# Designing a nanobody against a bacterial HPt domain-containing protein

The target was a bacterial protein containing an HPt (histidine phosphotransfer) domain. The site lay mostly on its helices and combined hydrophobic and polar surfaces.

Target sequence: MNELKYDIKKIVEFLGGGIDETIIASLIGIFVSSVNDEFPAFAEAVAADDRSAIHKIGHKLKGSSANLGFEYFRKLCEDLEQHARNDLDFDYKAAFEQLGTEKQSIEEWFDSVKADYGL

Starting nanobody: QVQLVESGGGLVQAGGSLRLSCAASRRTDSINFFAWFRQAPGKEREFVAKIMSLVDRTTYGDSVKGRFTISRDKGKNTVYLQMDSLKPEDTAVYYCAALKDFFSSDEVDDYDYWGQGTQVTVSS

Numbering ran sequentially along each chain, without an antibody scheme. All structures and outcomes came from computer prediction, with nothing measured in the lab. Each step applied substitutions to the baseline, the best design up to that point.

Initially, the nanobody's CDR2 loop placed Leu54, Val55 and Arg57 against target Ile23, Ile19 and Phe14, respectively. Phe33 in CDR1 met target Asn67. In CDR3, Phe102 lay against target Leu27, Asn67 and Leu68, Phe103 against target Lys60, and Ser104 and Glu107 against target His59.

## Step 1: Met55 and Leu107

Methionine in place of Val55, with leucine in place of Glu107, underperformed in silico. The original residues had rested on target Ile19 and His59, respectively. The variant could not be placed reliably on the target, so the cause remained unclear.

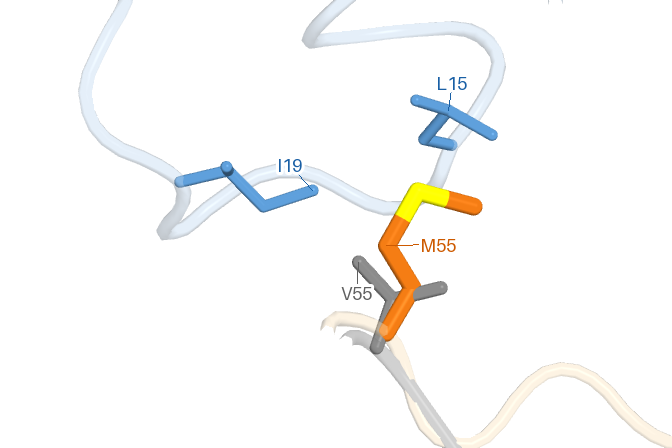
Methionine (orange) in place of Val55 (gray) near target Leu15 and Ile19 (blue), with the variant overlaid on the earlier pose. Each close-up shows one of several predicted models, with close polar atoms joined by dashes; the discussion ignores those that don't recur across predictions.

## Step 2: Ile57

Isoleucine in place of Arg57 was predicted to be advantageous and entered the baseline. Arginine had touched target Phe14 and hydrogen-bonded to its backbone. Isoleucine instead met target Leu15 and Ile19, a hydrophobic patch that plausibly suited an uncharged side chain.

The pose also shifted. Binder Phe102 reached target Phe31, and binder Ser104 exchanged its hydrogen bond to target His59 for a backbone-to-backbone bond with Gly63. Binder Leu54 left target Ile23.

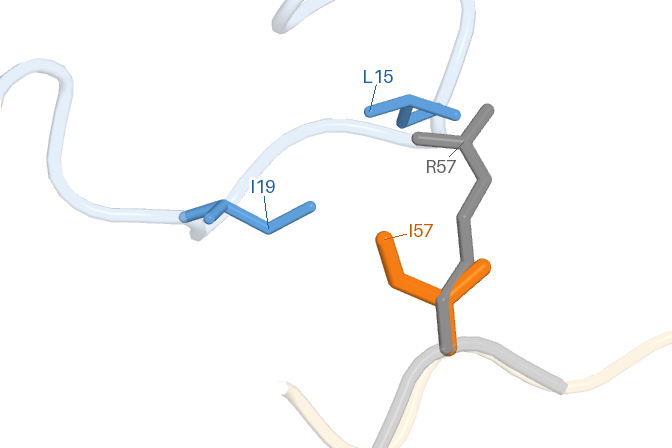
Isoleucine in place of Arg57 near target Leu15 and Ile19, with the old binder overlaid on the new pose.

## Step 3: Arg52 and Lys55

Arginine in place of Met52 and lysine in place of Val55 were together predicted to be severely damaging. Both original residues had contacted target Leu27, with Met52 also reaching target Asn67. No dependable pose emerged, but burying positive charges beside a leucine may have been costly.

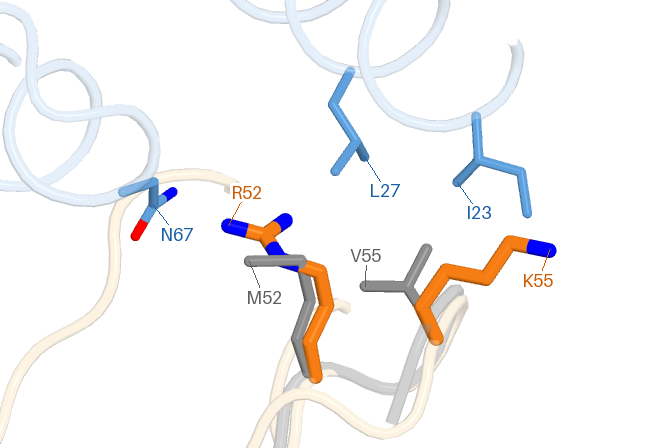
Arginine in place of Met52 and lysine in place of Val55, overlaid on the earlier pose near target Ile23, Leu27 and Asn67.

## Step 4: Ile54, Met57, Val103 and Asn104

This step put isoleucine in place of Leu54, methionine in place of Ile57, valine in place of Phe103 and asparagine in place of Ser104. It greatly underperformed in silico.

Leu54 had only grazed target Leu27 and Ile30, while Ile57 had covered target Leu15 and Ile19. Phe103 had spanned target Lys60, Gly63 and Ser64, and Ser104 had made backbone hydrogen bonds with target Gly63 and Asn67. With four changes and an uncertain pose, no single cause could be identified.

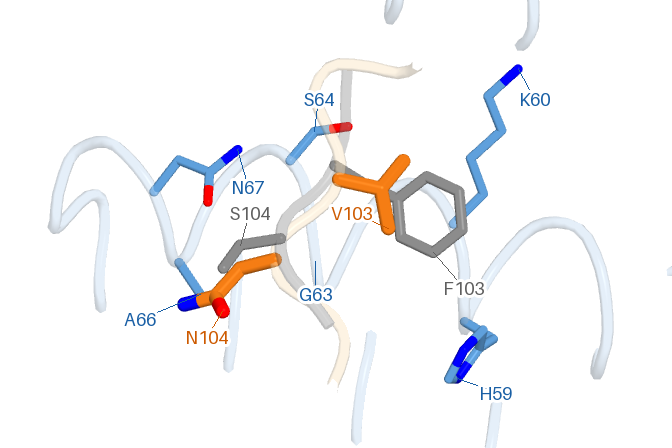
Valine in place of Phe103 and asparagine in place of Ser104, near target Lys60, Gly63, Ser64 and Asn67.

## Step 5: Asp104

Aspartate in place of Ser104 was predicted to be damaging. Serine had sat close to the helix, bonded to target Gly63 and Asn67. A larger, charged group may have fitted poorly in this version of the loop, though no trustworthy pose was available to check.

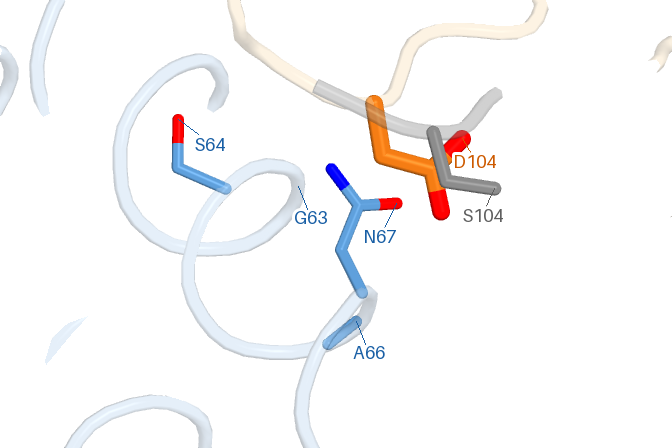
Aspartate in place of Ser104, near target Gly63, Ser64, Ala66 and Asn67.

## Step 6: Ser101 and Thr104

With serine in place of Asp101 and threonine in place of Ser104, the design underperformed in silico. Its pose was unresolved. Neutral serine could not preserve Asp101's salt bridge to target Lys60, and branched threonine might have disturbed the backbone bonds to target Gly63 and Asn67. Either could have contributed.

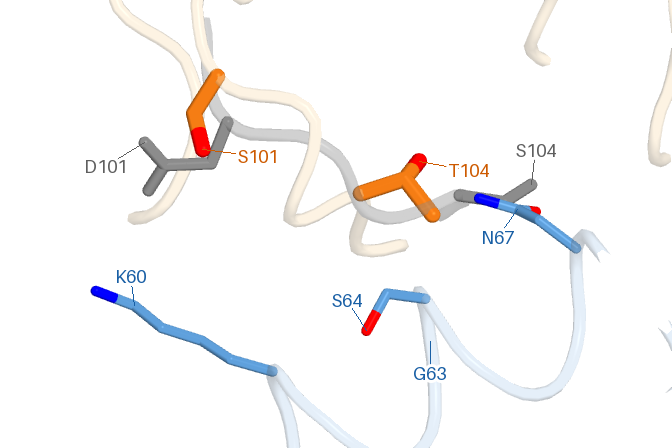
Serine in place of Asp101 and threonine in place of Ser104, near target Lys60, Gly63 and Asn67.

## Step 7: Phe54 and Ala55

Phenylalanine in place of Leu54, paired with alanine in place of Val55, was predicted to be damaging. Leu54 had brushed target Leu27 and Ile30, and Val55 had leaned on that same leucine. Redistributing bulk may have spoiled the fit, although the new contacts could not be established.

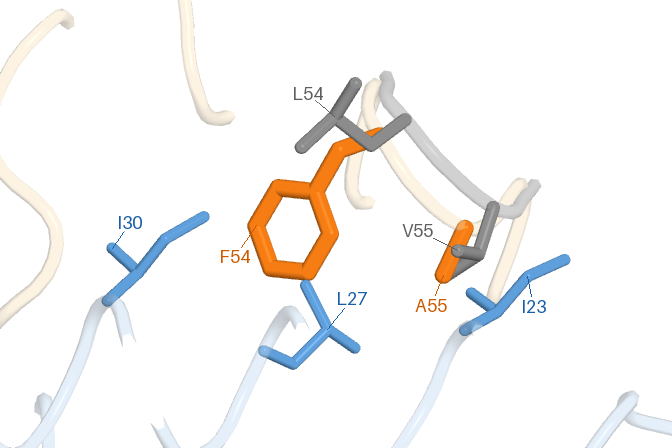
Phenylalanine in place of Leu54 and alanine in place of Val55, overlaid on the earlier pose near target Ile23, Leu27 and Ile30.

## Step 8: Ile103

Isoleucine in place of Phe103 underperformed in silico. The ring had lain across target Lys60, Gly63 and Ser64, and the variant had no convincing pose. Glycine leaves a shallow surface on a helix, which a shorter side chain branching near its backbone may have covered poorly.

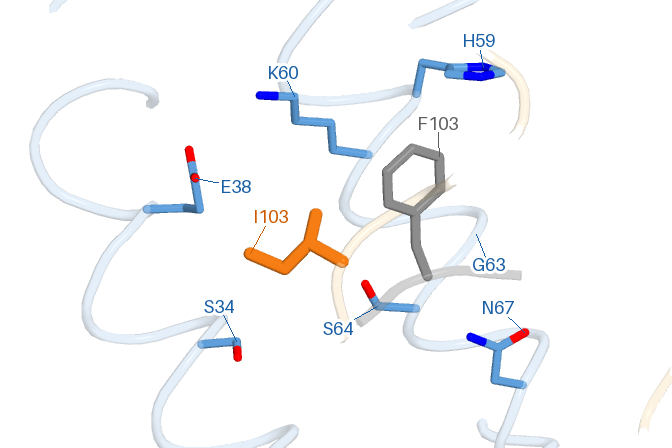
Isoleucine in place of Phe103, near target Lys60, Gly63 and Ser64.

## Step 9: Met103 and Asp104

Methionine in place of Phe103, together with aspartate in place of Ser104, outperformed the baseline in silico, and both were kept. Of the ring's contacts, methionine retained target Gly63. Aspartate preserved serine's backbone bonds and added packing against target Ala66 and Asn67. Binder Phe102 gained a backbone hydrogen bond to target Ser64, while binder Phe33 lost touch with target Asn67.

The same aspartate had been unfavorable alone in step 5. Flexible methionine may have let the loop accommodate it, although methionine was never tested by itself.

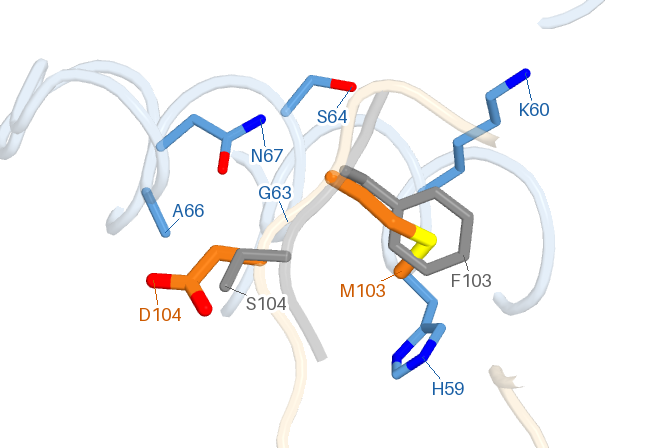
Methionine in place of Phe103 and aspartate in place of Ser104, near target Gly63, Ser64, Ala66 and Asn67.

## Step 10: Tyr32, Phe52, Glu109 and Asn112

The substitutions were tyrosine in place of Asn32, phenylalanine in place of Met52, glutamate in place of Asp109 and asparagine in place of Asp112. The set was predicted to be advantageous and was carried forward.

Asn32 had skimmed target Asn67, whereas tyrosine settled on target Ile30. Phe52 kept methionine's contact with target Leu27 and added Asn67. Binder positions 109 and 112 had no lasting contact before or after. Binder Phe33 and Val55 regained target Asn67 and Ile19, respectively. Broader aromatic packing was a plausible explanation, but no substitution was isolated.

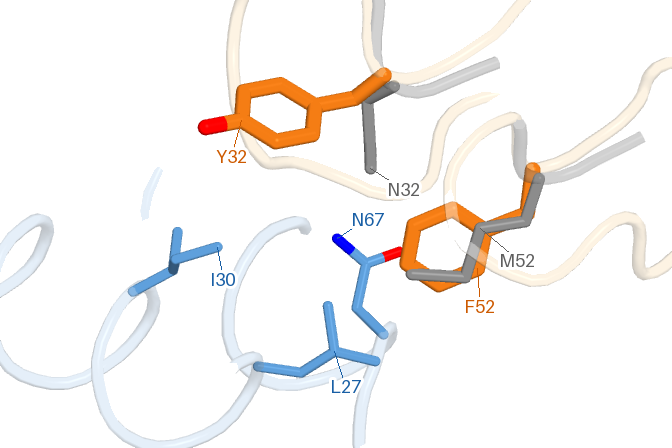
Tyrosine in place of Asn32 and phenylalanine in place of Met52, near target Leu27, Ile30 and Asn67.

## Step 11: Phe32 and Ala52

Phenylalanine in place of Tyr32 and alanine in place of Phe52 underperformed by a wide margin in silico. The old rings had covered target Ile30, Leu27 and Asn67, but neither replacement held a stable contact. Binder Phe33 also lost target Asn67. The missing packing probably mattered, though each substitution's share was unknown.

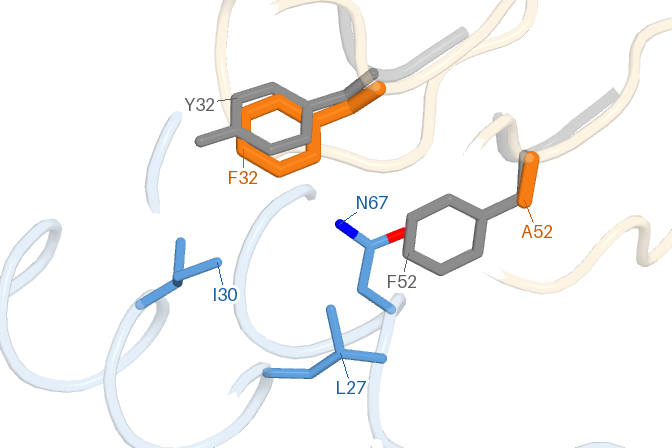
Phenylalanine in place of Tyr32 and alanine in place of Phe52, near target Leu27, Ile30 and Asn67.

## Step 12: Ile102

Isoleucine in place of Phe102 was predicted to be highly damaging. Phenylalanine had nestled among target Ile30, Phe31, Ser64, Asn67 and Leu68. Isoleucine packed only against Ile30 and Phe31, and the backbone hydrogen bond moved from target Ser64 to Asn67.

Binder Ile57 also lost target Ile19, and binder Asp104 lost target Ala66 and its backbone bond to Asn67. These wider losses suggested that the ring anchored the surrounding interface.

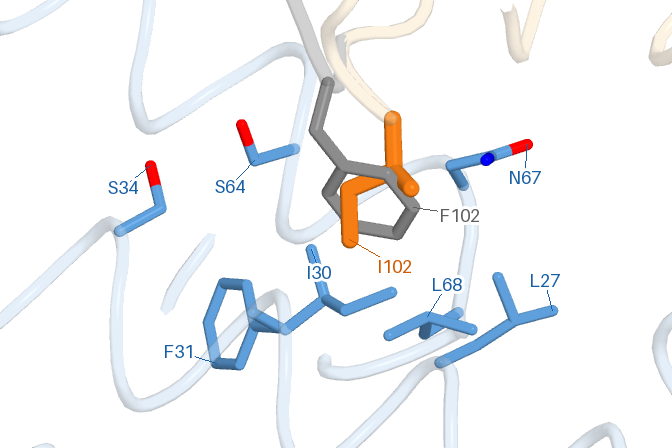
Isoleucine in place of Phe102, near target Ile30, Phe31, Ser64, Asn67 and Leu68.

## Step 13: Tyr33

Tyrosine in place of Phe33 outperformed the baseline in silico and was retained. Simple packing against target Asn67 gave way to a hydrogen bond. Tyrosine differs only by a hydroxyl, which likely gave the asparagine a polar partner.

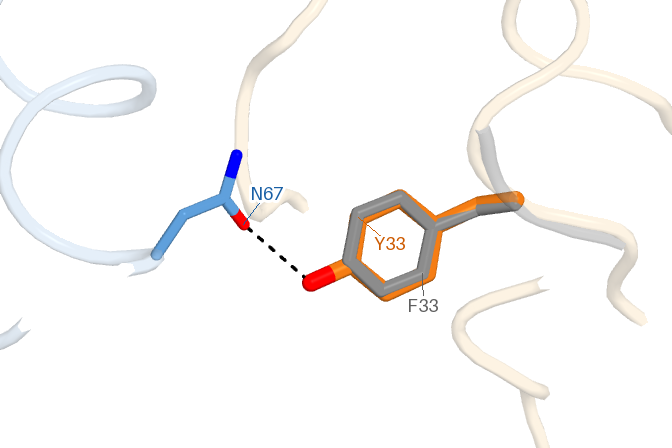
Tyrosine in place of Phe33, beside target Asn67.

## Step 14: Val54 and Glu101

Valine in place of Leu54 and glutamate in place of Asp101 were predicted to be tolerated, roughly matching the baseline, which stayed unchanged. Valine still touched target Leu27, and glutamate maintained the salt bridge to target Lys60. Preserving the chemistry apparently sufficed despite the altered lengths.

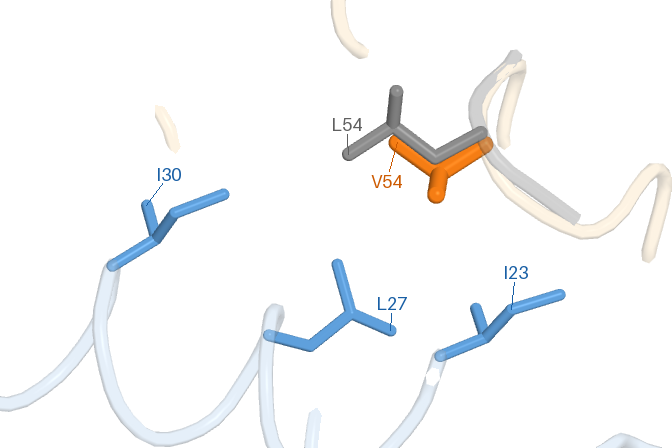
Valine in place of Leu54, near target Ile23, Leu27 and Ile30.

## Step 15: Ala32, Arg33, Phe54 and Tyr102

Alanine in place of Tyr32, arginine in place of Tyr33, phenylalanine in place of Leu54 and tyrosine in place of Phe102 together underperformed sharply in silico. The original residues had engaged target Ile30, Asn67, Leu27 and the pocket around Phe31, respectively. Lost packing or a buried hydroxyl might have contributed, but without a credible pose the cause stayed open.

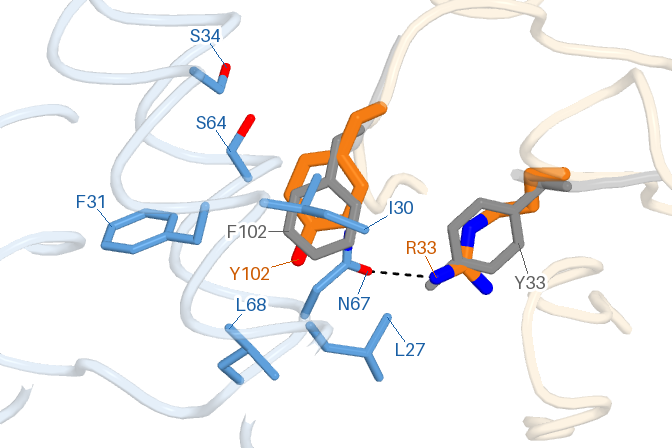
Arginine in place of Tyr33 and tyrosine in place of Phe102, near target Ile30, Phe31, Asn67 and Leu68.

## The resulting design

The best design came from step 13. It far outperformed the start in silico and had a confidently predicted interface. It carried the new residues Tyr32, Tyr33, Phe52, Ile57, Met103, Asp104, Glu109 and Asn112.

Final nanobody: QVQLVESGGGLVQAGGSLRLSCAASRRTDSIYYFAWFRQAPGKEREFVAKIFSLVDITTYGDSVKGRFTISRDKGKNTVYLQMDSLKPEDTAVYYCAALKDFMDSDEVEDYNYWGQGTQVTVSS

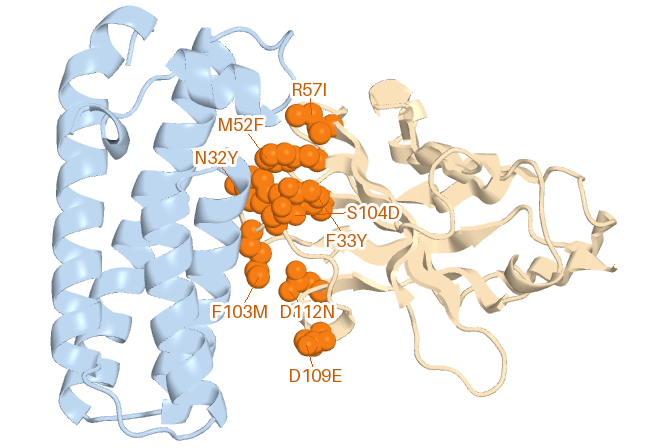
The final complex, with the target pale blue, the binder pale orange and side chains that differ from the start as orange spheres.

## What the target wanted from a binder

The predictions favored an aromatic anchor at binder Phe102, supported by rings at positions 32 and 52 against target Ile30 and Leu27. Aliphatic side chains at binder positions 54, 55 and 57 covered target Leu27, Ile19 and Leu15.

On the polar surface, they favored a hydrogen-bonding Tyr33 facing target Asn67, an acidic residue at 101 facing target Lys60, and Met103 paired with Asp104 beside target Gly63. Binder Asp110 hydrogen-bonded to target His59 but was never varied.

The predictions argued most directly against isoleucine at binder position 102 or 103, and against Asp104 while Phe103 remained. Positive charges at 52 and 55, alanine at 32, 52 or 55, and phenylalanine at 54 also looked best avoided, though they were tested only in combinations.